The binder covers a largely helical surface of the competence protein TfoX from an Acidobacteriota bacterium, where charged side chains and short loops surround a few aromatic and aliphatic residues.

Target, possibly a single domain: MASNEKLESLPNVGRVIAAKLRKIGIGSVSQFRERDPYEVFEQMRAEVDPDLCRCALASIVGAHYGVKWHKITAESAREYERRHPGFVWGKC

Starting 92-residue minibinder: PSARERAARRSRRYLASFDLEAAAERLLRASDGELERIVRERARAMRAHGLTLSKALTLFGQVFRLVREVSPEKMRALSEVIRRVMPGYESQ

Modelled complex:
């Protein structure tokens, strides 16, 4: 019962993002929730898709907190930049 | 200064004086049953000091990073709590 919930049940997470999460070993909501969403995004960029942009980050962070990604795009991008000095966002 | 600028100053002062380690320590010492109450108290305080949803999430994320370093198990419980609390942040 626990851990049967599919990734696509998370807010902001559709089939494309879910497939990328699975590629880094995150296959369940339980596995997703125990991770730091900024570290998850960093790993997704490093291992799956280096072109993921700030909207994808906001989707992952919002999924973690149960909020829509549109509400948090600017601040989540700013926090990622604080954690990664010198990082520059590509185009969305 | 405008009312908007004064509110932004209040928010920045709250953030600048926020004791991340004390906040993390309180969560680590609390029982899992107390976590929701503590998080709701903190969210109310953040809202009262003018923090937007996105700034509140950033501050919680900084606290949670410290909690995760000590107790991944506690962080899993907090993830469930924060997901229940934060969707209602703006309507408190």
């Amino acid at each position: 019962m626990a851990s049967n919930e599919k990734l696509e049940s998370l807010p902001n997470v559709g089939r494309v993002i879910a497939a990328k999460l699975r590629k880094i070993g995150i296959g369940s909501v339980s596995q997703f929730r125990e991770r730091d969403p900024y570290e998850v995004f960093e790993q997704m960029r490093a291992e799956v898709d280096p072109d993921l942009c700030r909207c994808a980050l906001a989707s992952i962070v919002g999924a973690h907190y149960g909020v829509k990604w549109h509400k948090i795009t600017a601040e989540s991008a700013r926090e990622y930049e604080r954690r990664h000095p010198g990082f520059v966002w590509g185009k969305c | 200064p405008s009312a908007r600028e004064r509110a932004a100053r209040r928010s920045r002062r709250y953030l600048a004086s926020f004791d991340l380690e004390a906040a993390a320590e309180r969560l680590l010492r609390a029982s899992d049953g107390e976590l929701e109450r503590i998080v709701r108290e903190r969210a109310r305080a953040m809202r009262a000091h003018g923090l937007t949803l996105s700034k509140a999430l950033t501050l919680f994320g900084q606290v949670f990073r410290l909690v995760r370093e000590v107790s991944p198990e506690k962080m899993r419980a907090l993830s469930e709590v924060i997901r229940r609390v934060m969707p209602g942040y703006e309507s408190q």

All structures are computed, and every outcome is a prediction from a scored model of the interface, not a measurement. Each round alters the template, meaning the best design so far. The starting design has no reliably modelled binding position.

Round 1 introduces Ser79→Arg in binder helix 5, and predicted affinity is lower. Neither version docks convincingly, so contacts cannot explain the decline.

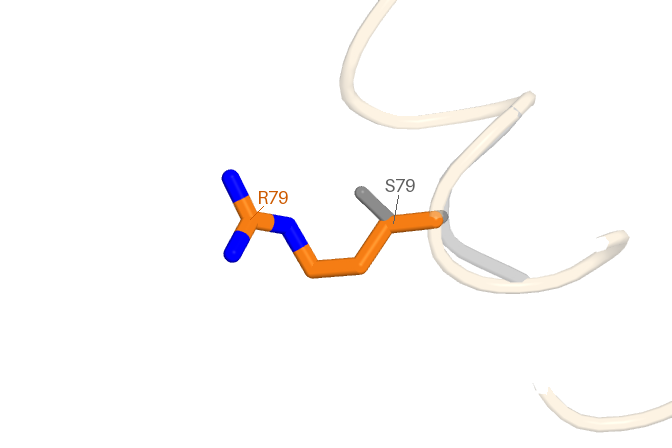
Ser79→Arg, with the old binder laid onto the new pose, the old side chain gray and the new orange; target residues, blue in these close-ups, are too distant to appear. Only one of the repeated predictions is pictured each time, with dashes for its possible hydrogen bonds; the discussion ignores those that don't recur across predictions.

In round 2, Arg10→Glu in helix 1 is predicted to be harmless. The charge reversal leaves the placement uncertain and is not kept.

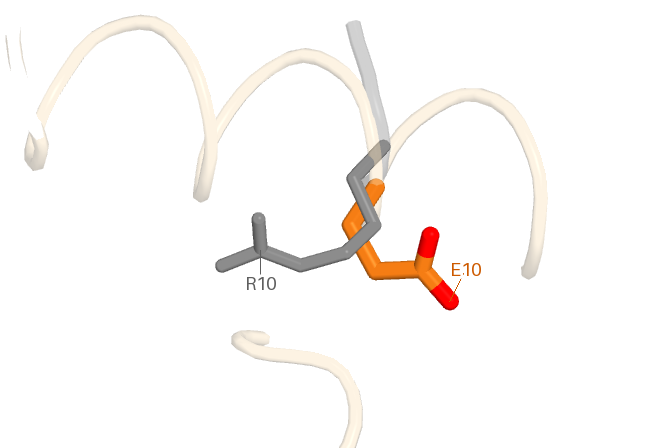
Arg10→Glu, with no target residue near enough to draw.

Leu57→Met in helix 4, tested in round 3, is inferior by the score. With no dependable pose for either side chain, the cause is unclear.

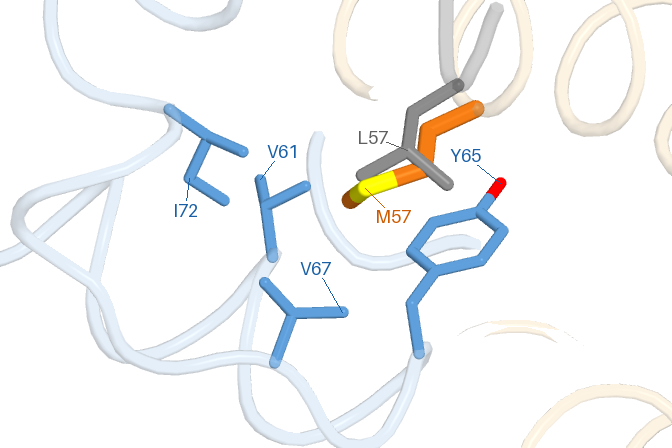
Leu57→Met with target Val61, Tyr65, Val67 and Ile72.

Round 4 makes Ser54→Gly in helix 4, and predicted affinity is far higher. The binder now adopts a credible pose, with the glycine grazing target Lys71, Ile72 and Glu75. Removing the side chain may let the helices approach closely. This variant becomes the template.

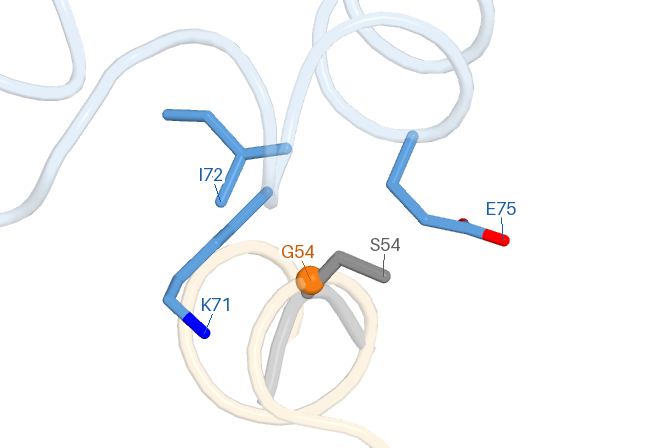
Ser54→Gly with target Lys71, Ile72 and Glu75.

Arg68→Lys in helix 4, in round 5, is predicted to be very harmful. The arginine hydrogen-bonds to the backbone of target Glu34 and forms a salt bridge with target Asp36, whereas lysine pairs with target Glu39. Charge is conserved, so the loss probably reflects the hydrogen-bonding geometry of arginine's guanidinium group.

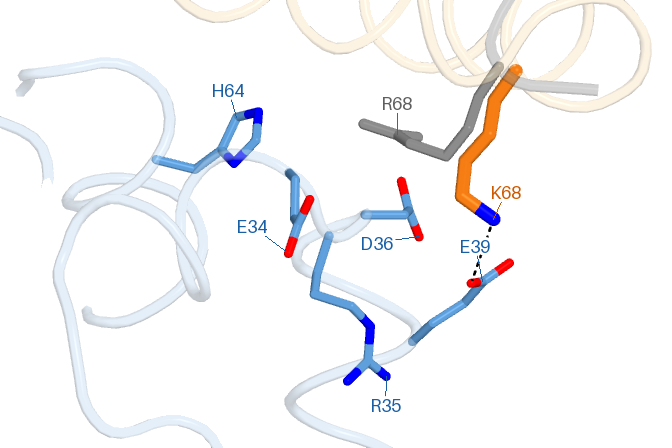
Arg68→Lys with target Glu34, Arg35, Asp36, Glu39 and His64.

Round 6 combines Gly54→Tyr with Ile82→Tyr in helix 5, and the pair is far inferior by the score. The pose becomes unreliable, and with it the isoleucine's contact with target Tyr65. A ring at the closely approaching position 54 could cause crowding, but neither substitution is tested alone.

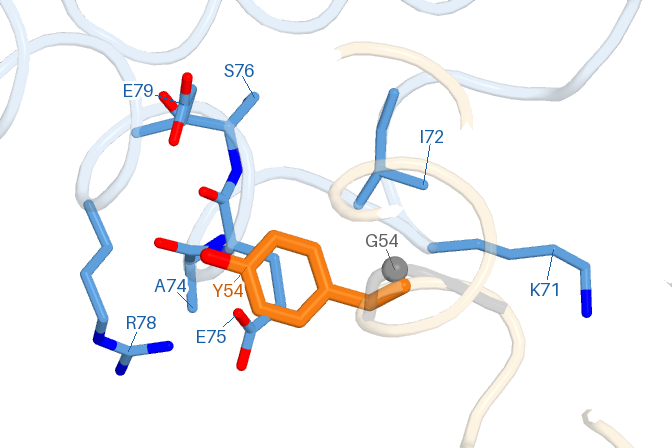
Gly54→Tyr laid onto the earlier pose, near target Lys71, Ile72 and Glu75.

In round 7, Gly61→Ala and Gln62→Arg, both in helix 4, together raise predicted affinity. The glycine only brushes target Tyr65 and Arg83, while the alanine's backbone hydrogen-bonds to that tyrosine. The arginine replaces glutamine's hydrogen bond to target Glu79 with a salt bridge, and lies against target Arg82 despite their like charges. Either the ion pair or alanine's helix preference could contribute, and both substitutions enter the template.

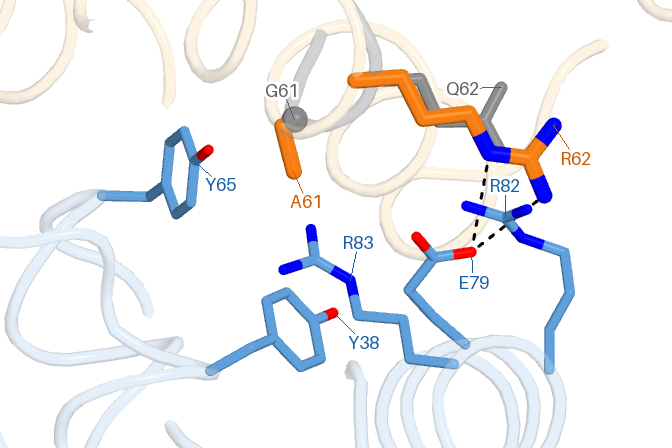
Gly61→Ala and Gln62→Arg with target Tyr38, Tyr65, Glu79, Arg82 and Arg83.

Round 8 pairs Arg68→Asn with Arg83→Tyr in helix 5, leaving predicted affinity about level. Asparagine gives up the salt bridge to target Asp36 but hydrogen-bonds to the backbone of target Glu34 and Asp36. Tyrosine removes a like-charge pairing with target Arg33 and contacts that residue along with target Pro11 and Gly66. The effects may be individually small or may cancel, and the template stands.

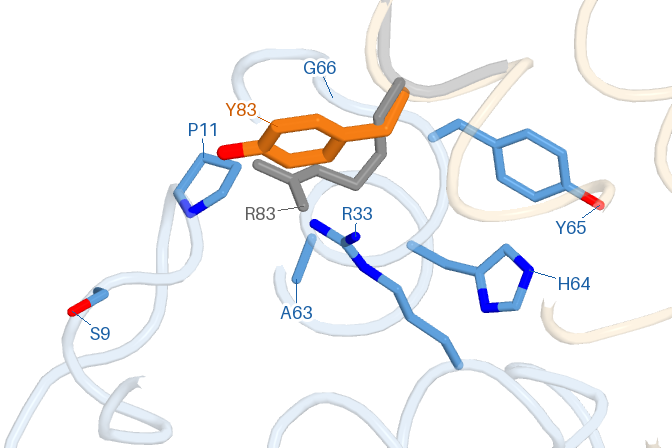
Arg83→Tyr with target residues including Pro11, Arg33 and Gly66.

Arg65→Tyr in helix 4, in round 9, is predicted to be strongly harmful. The arginine lies against target Arg83 and near target Arg82, so replacing it might seem beneficial. The tyrosine, however, turns to target Asp36 and Glu39, while binder Arg68 loses its bonds to target Glu34 and Asp36. Disturbing that neighbor is a plausible cause.

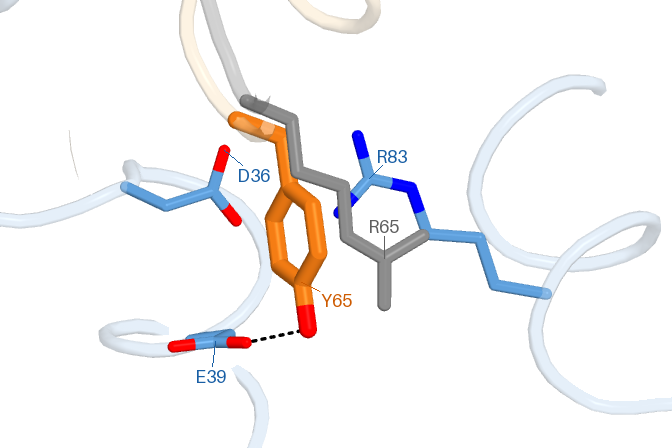
Arg65→Tyr with target Asp36, Glu39 and Arg83.

Round 10 introduces Phe64→His in helix 4, which is superior by the score. Both rings rest against target Tyr65, but histidine also hydrogen-bonds to it. Binder Ser79 and Arg83 gain hydrogen bonds to target His64, while binder Ala61 trades its backbone bond to target Tyr65 for packing. A ring that also supplies a polar partner appears to suit this tyrosine, and the histidine joins the template.

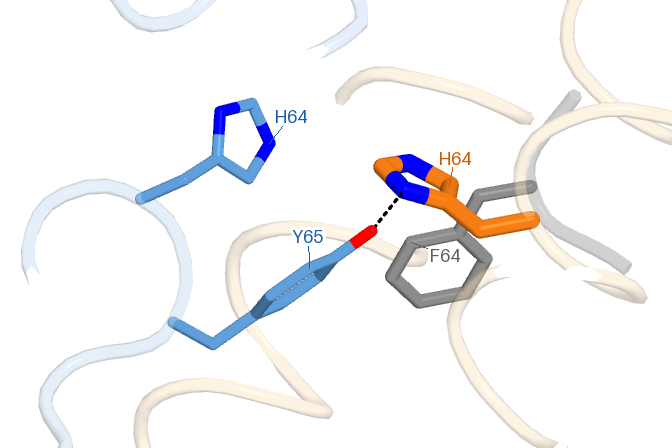
Phe64→His with target His64 and Tyr65.

In round 11, Glu90→Asp in the binder's terminal loop is predicted to be neutral. The shorter acid only skims target Lys71, losing the glutamate's salt bridge, which suggests that this ion pair contributes little. Glutamate stays.

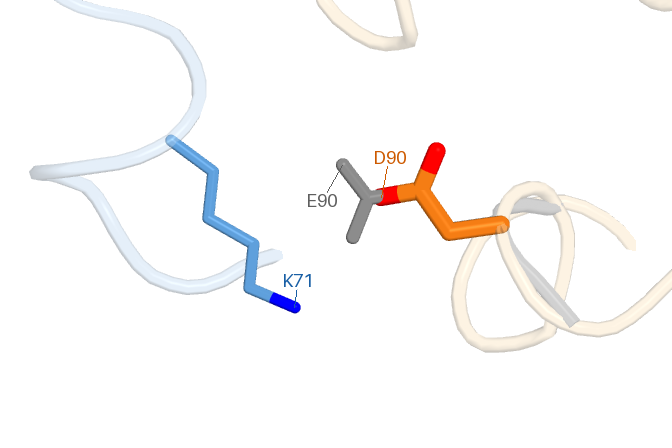
Glu90→Asp with target Lys71.

Arg83→Phe, in round 12, ties with the template by the score. The arginine sits near target Arg33 and hydrogen-bonds to the backbone of target His64; phenylalanine instead lies against target Met1, Pro11, Tyr65 and Gly66. Nonpolar contact and relief of repulsion may offset the lost bond. The substitution is not adopted.

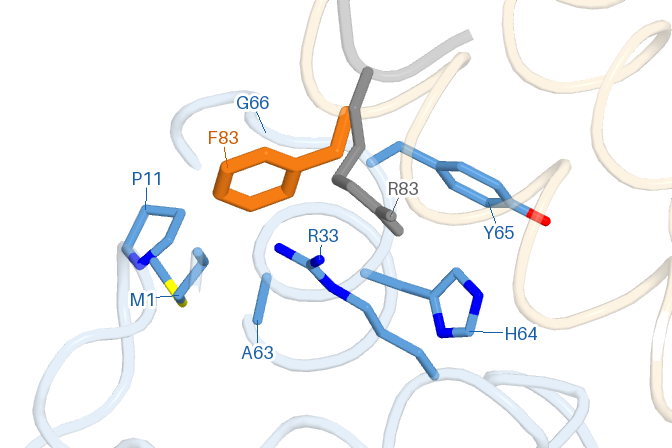
Arg83→Phe with target residues including Met1, Pro11, Tyr65 and Gly66.

Round 13 combines Arg65→Ile and Ile82→Leu, and predicted affinity is lower. Leucine preserves the contact with target Tyr65. Position 65 shifts from target Arg83 to Asp36, and binder Arg68 loses its packing with that aspartate while pairing with target Glu39. The resemblance to round 9 points toward position 65, although the leucine cannot be excluded.

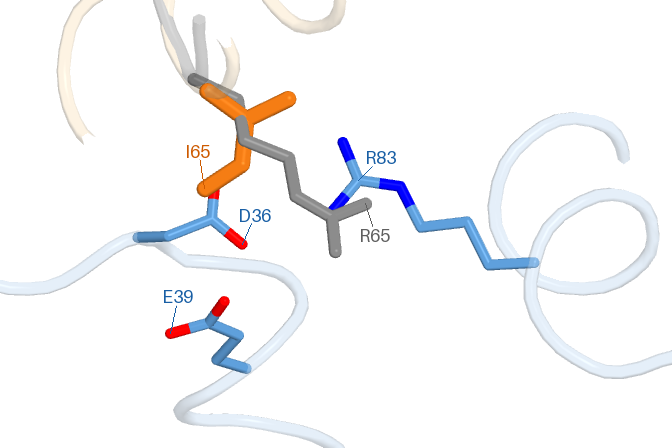
Arg65→Ile with target Asp36, Glu39 and Arg83.

In round 14, Lys55→Phe in helix 4 is predicted to be harmless. The ring keeps lysine's contact with target Glu75 without the salt bridge, and binder Thr52 gains a hydrogen bond to that glutamate, perhaps compensating. The binder's hydrogen bonds to target His64 also disappear. Lysine is retained.

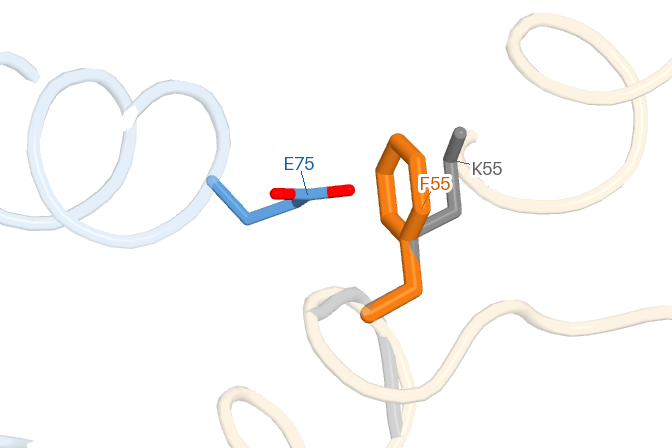
Lys55→Phe with target Glu75.

Round 15 revisits Leu57→Met on the present template, and it is inferior by the score. Both side chains touch target Tyr65, Val67 and Ile72, so the contacts alone do not explain the drop. Branched leucine may fit this hydrophobic patch better than flexible methionine.

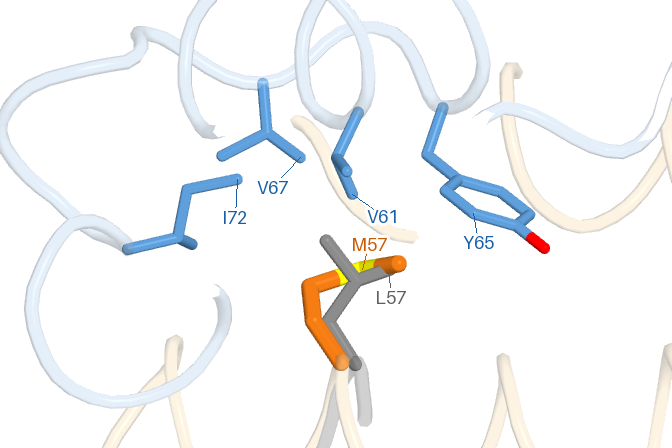
Leu57→Met with target Val61, Tyr65, Val67 and Ile72.

With Arg83→Glu in round 16, predicted affinity is much lower. Glutamate converts the like-charge pairing with target Arg33 into a salt bridge, yet loses the packing and backbone hydrogen bond with target His64. Because phenylalanine also lacks that bond and is tolerated, the likelier problem is a small, charged carboxylate among backbone carbonyls and nonpolar groups.

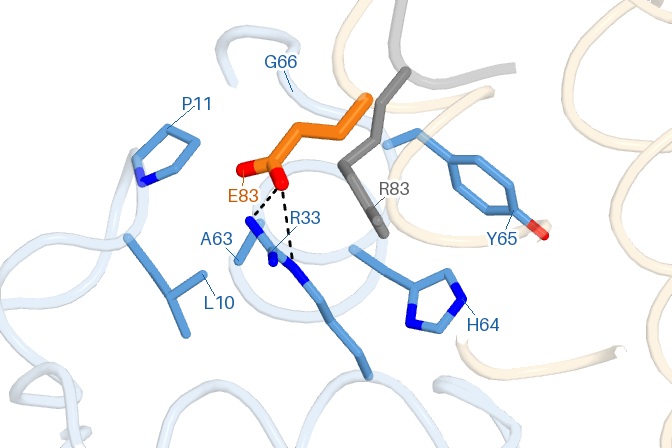
Arg83→Glu with target residues including Arg33, His64 and Tyr65.

Round 17 makes Leu57→Phe and Arg62→His, which together are predicted to be very harmful. Phenylalanine retains target Tyr65 and Ile72 but exchanges target Val67 for Val61. Histidine reduces the salt bridge with target Glu79 to a hydrogen bond, and binder Arg65 takes over the ion pair. Binder Thr58 and Ala61 also lose contacts, suggesting a poorer fit along helix 4 that cannot be assigned to either substitution.

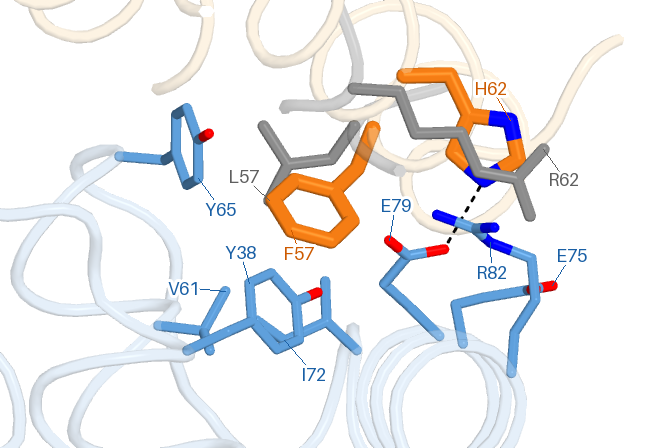
Leu57→Phe and Arg62→His with target residues including Val61, Tyr65, Ile72 and Glu79.

The best design is the template from round 10, carrying Ser54→Gly, Gly61→Ala, Gln62→Arg and Phe64→His. It is far superior to the start by the score, and its interface is modelled with confidence.

Final sequence: PSARERAARRSRRYLASFDLEAAAERLLRASDGELERIVRERARAMRAHGLTLGKALTLFARVHRLVREVSPEKMRALSEVIRRVMPGYESQ

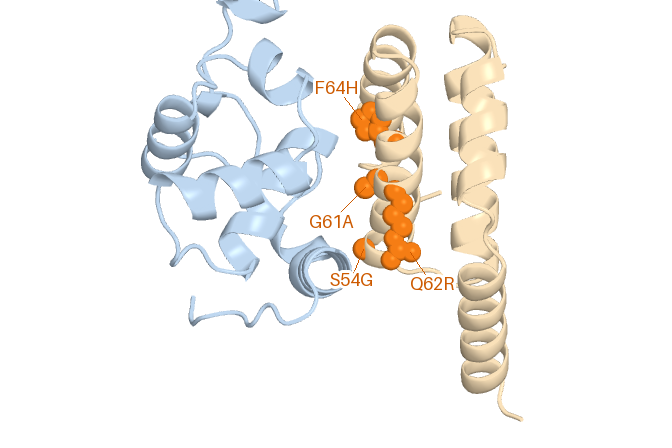
The final complex, with the target pale blue, the binder pale orange and side chains that differ from the start as orange spheres.

Against this target, the predictions favor an interface carried by binder helix 4 with support from helix 5. They favor glycine at binder position 54, where the helix approaches the target closely, and leucine at 57 against target Tyr65, Val67 and Ile72. Target Tyr65 is central: binder Ala61 and Ile82 lie against it, and histidine at 64 adds a hydrogen bond. Arginine is favored at 62 opposite target Glu79, a gain seen only together with Ala61, and also at 65 and at 68, where it reaches the backbone of target Glu34. Binder position 83 accepts arginine or an aromatic ring, while the salt bridges from 55 and 90 appear dispensable.

The predictions argue against methionine at binder position 57, tyrosine at 65, lysine at 68 and glutamate at 83. Evidence against bulky rings at 54 and 57 comes only from paired substitutions. Charge matching alone is a poor guide here, since a new salt bridge can accompany a much lower predicted affinity.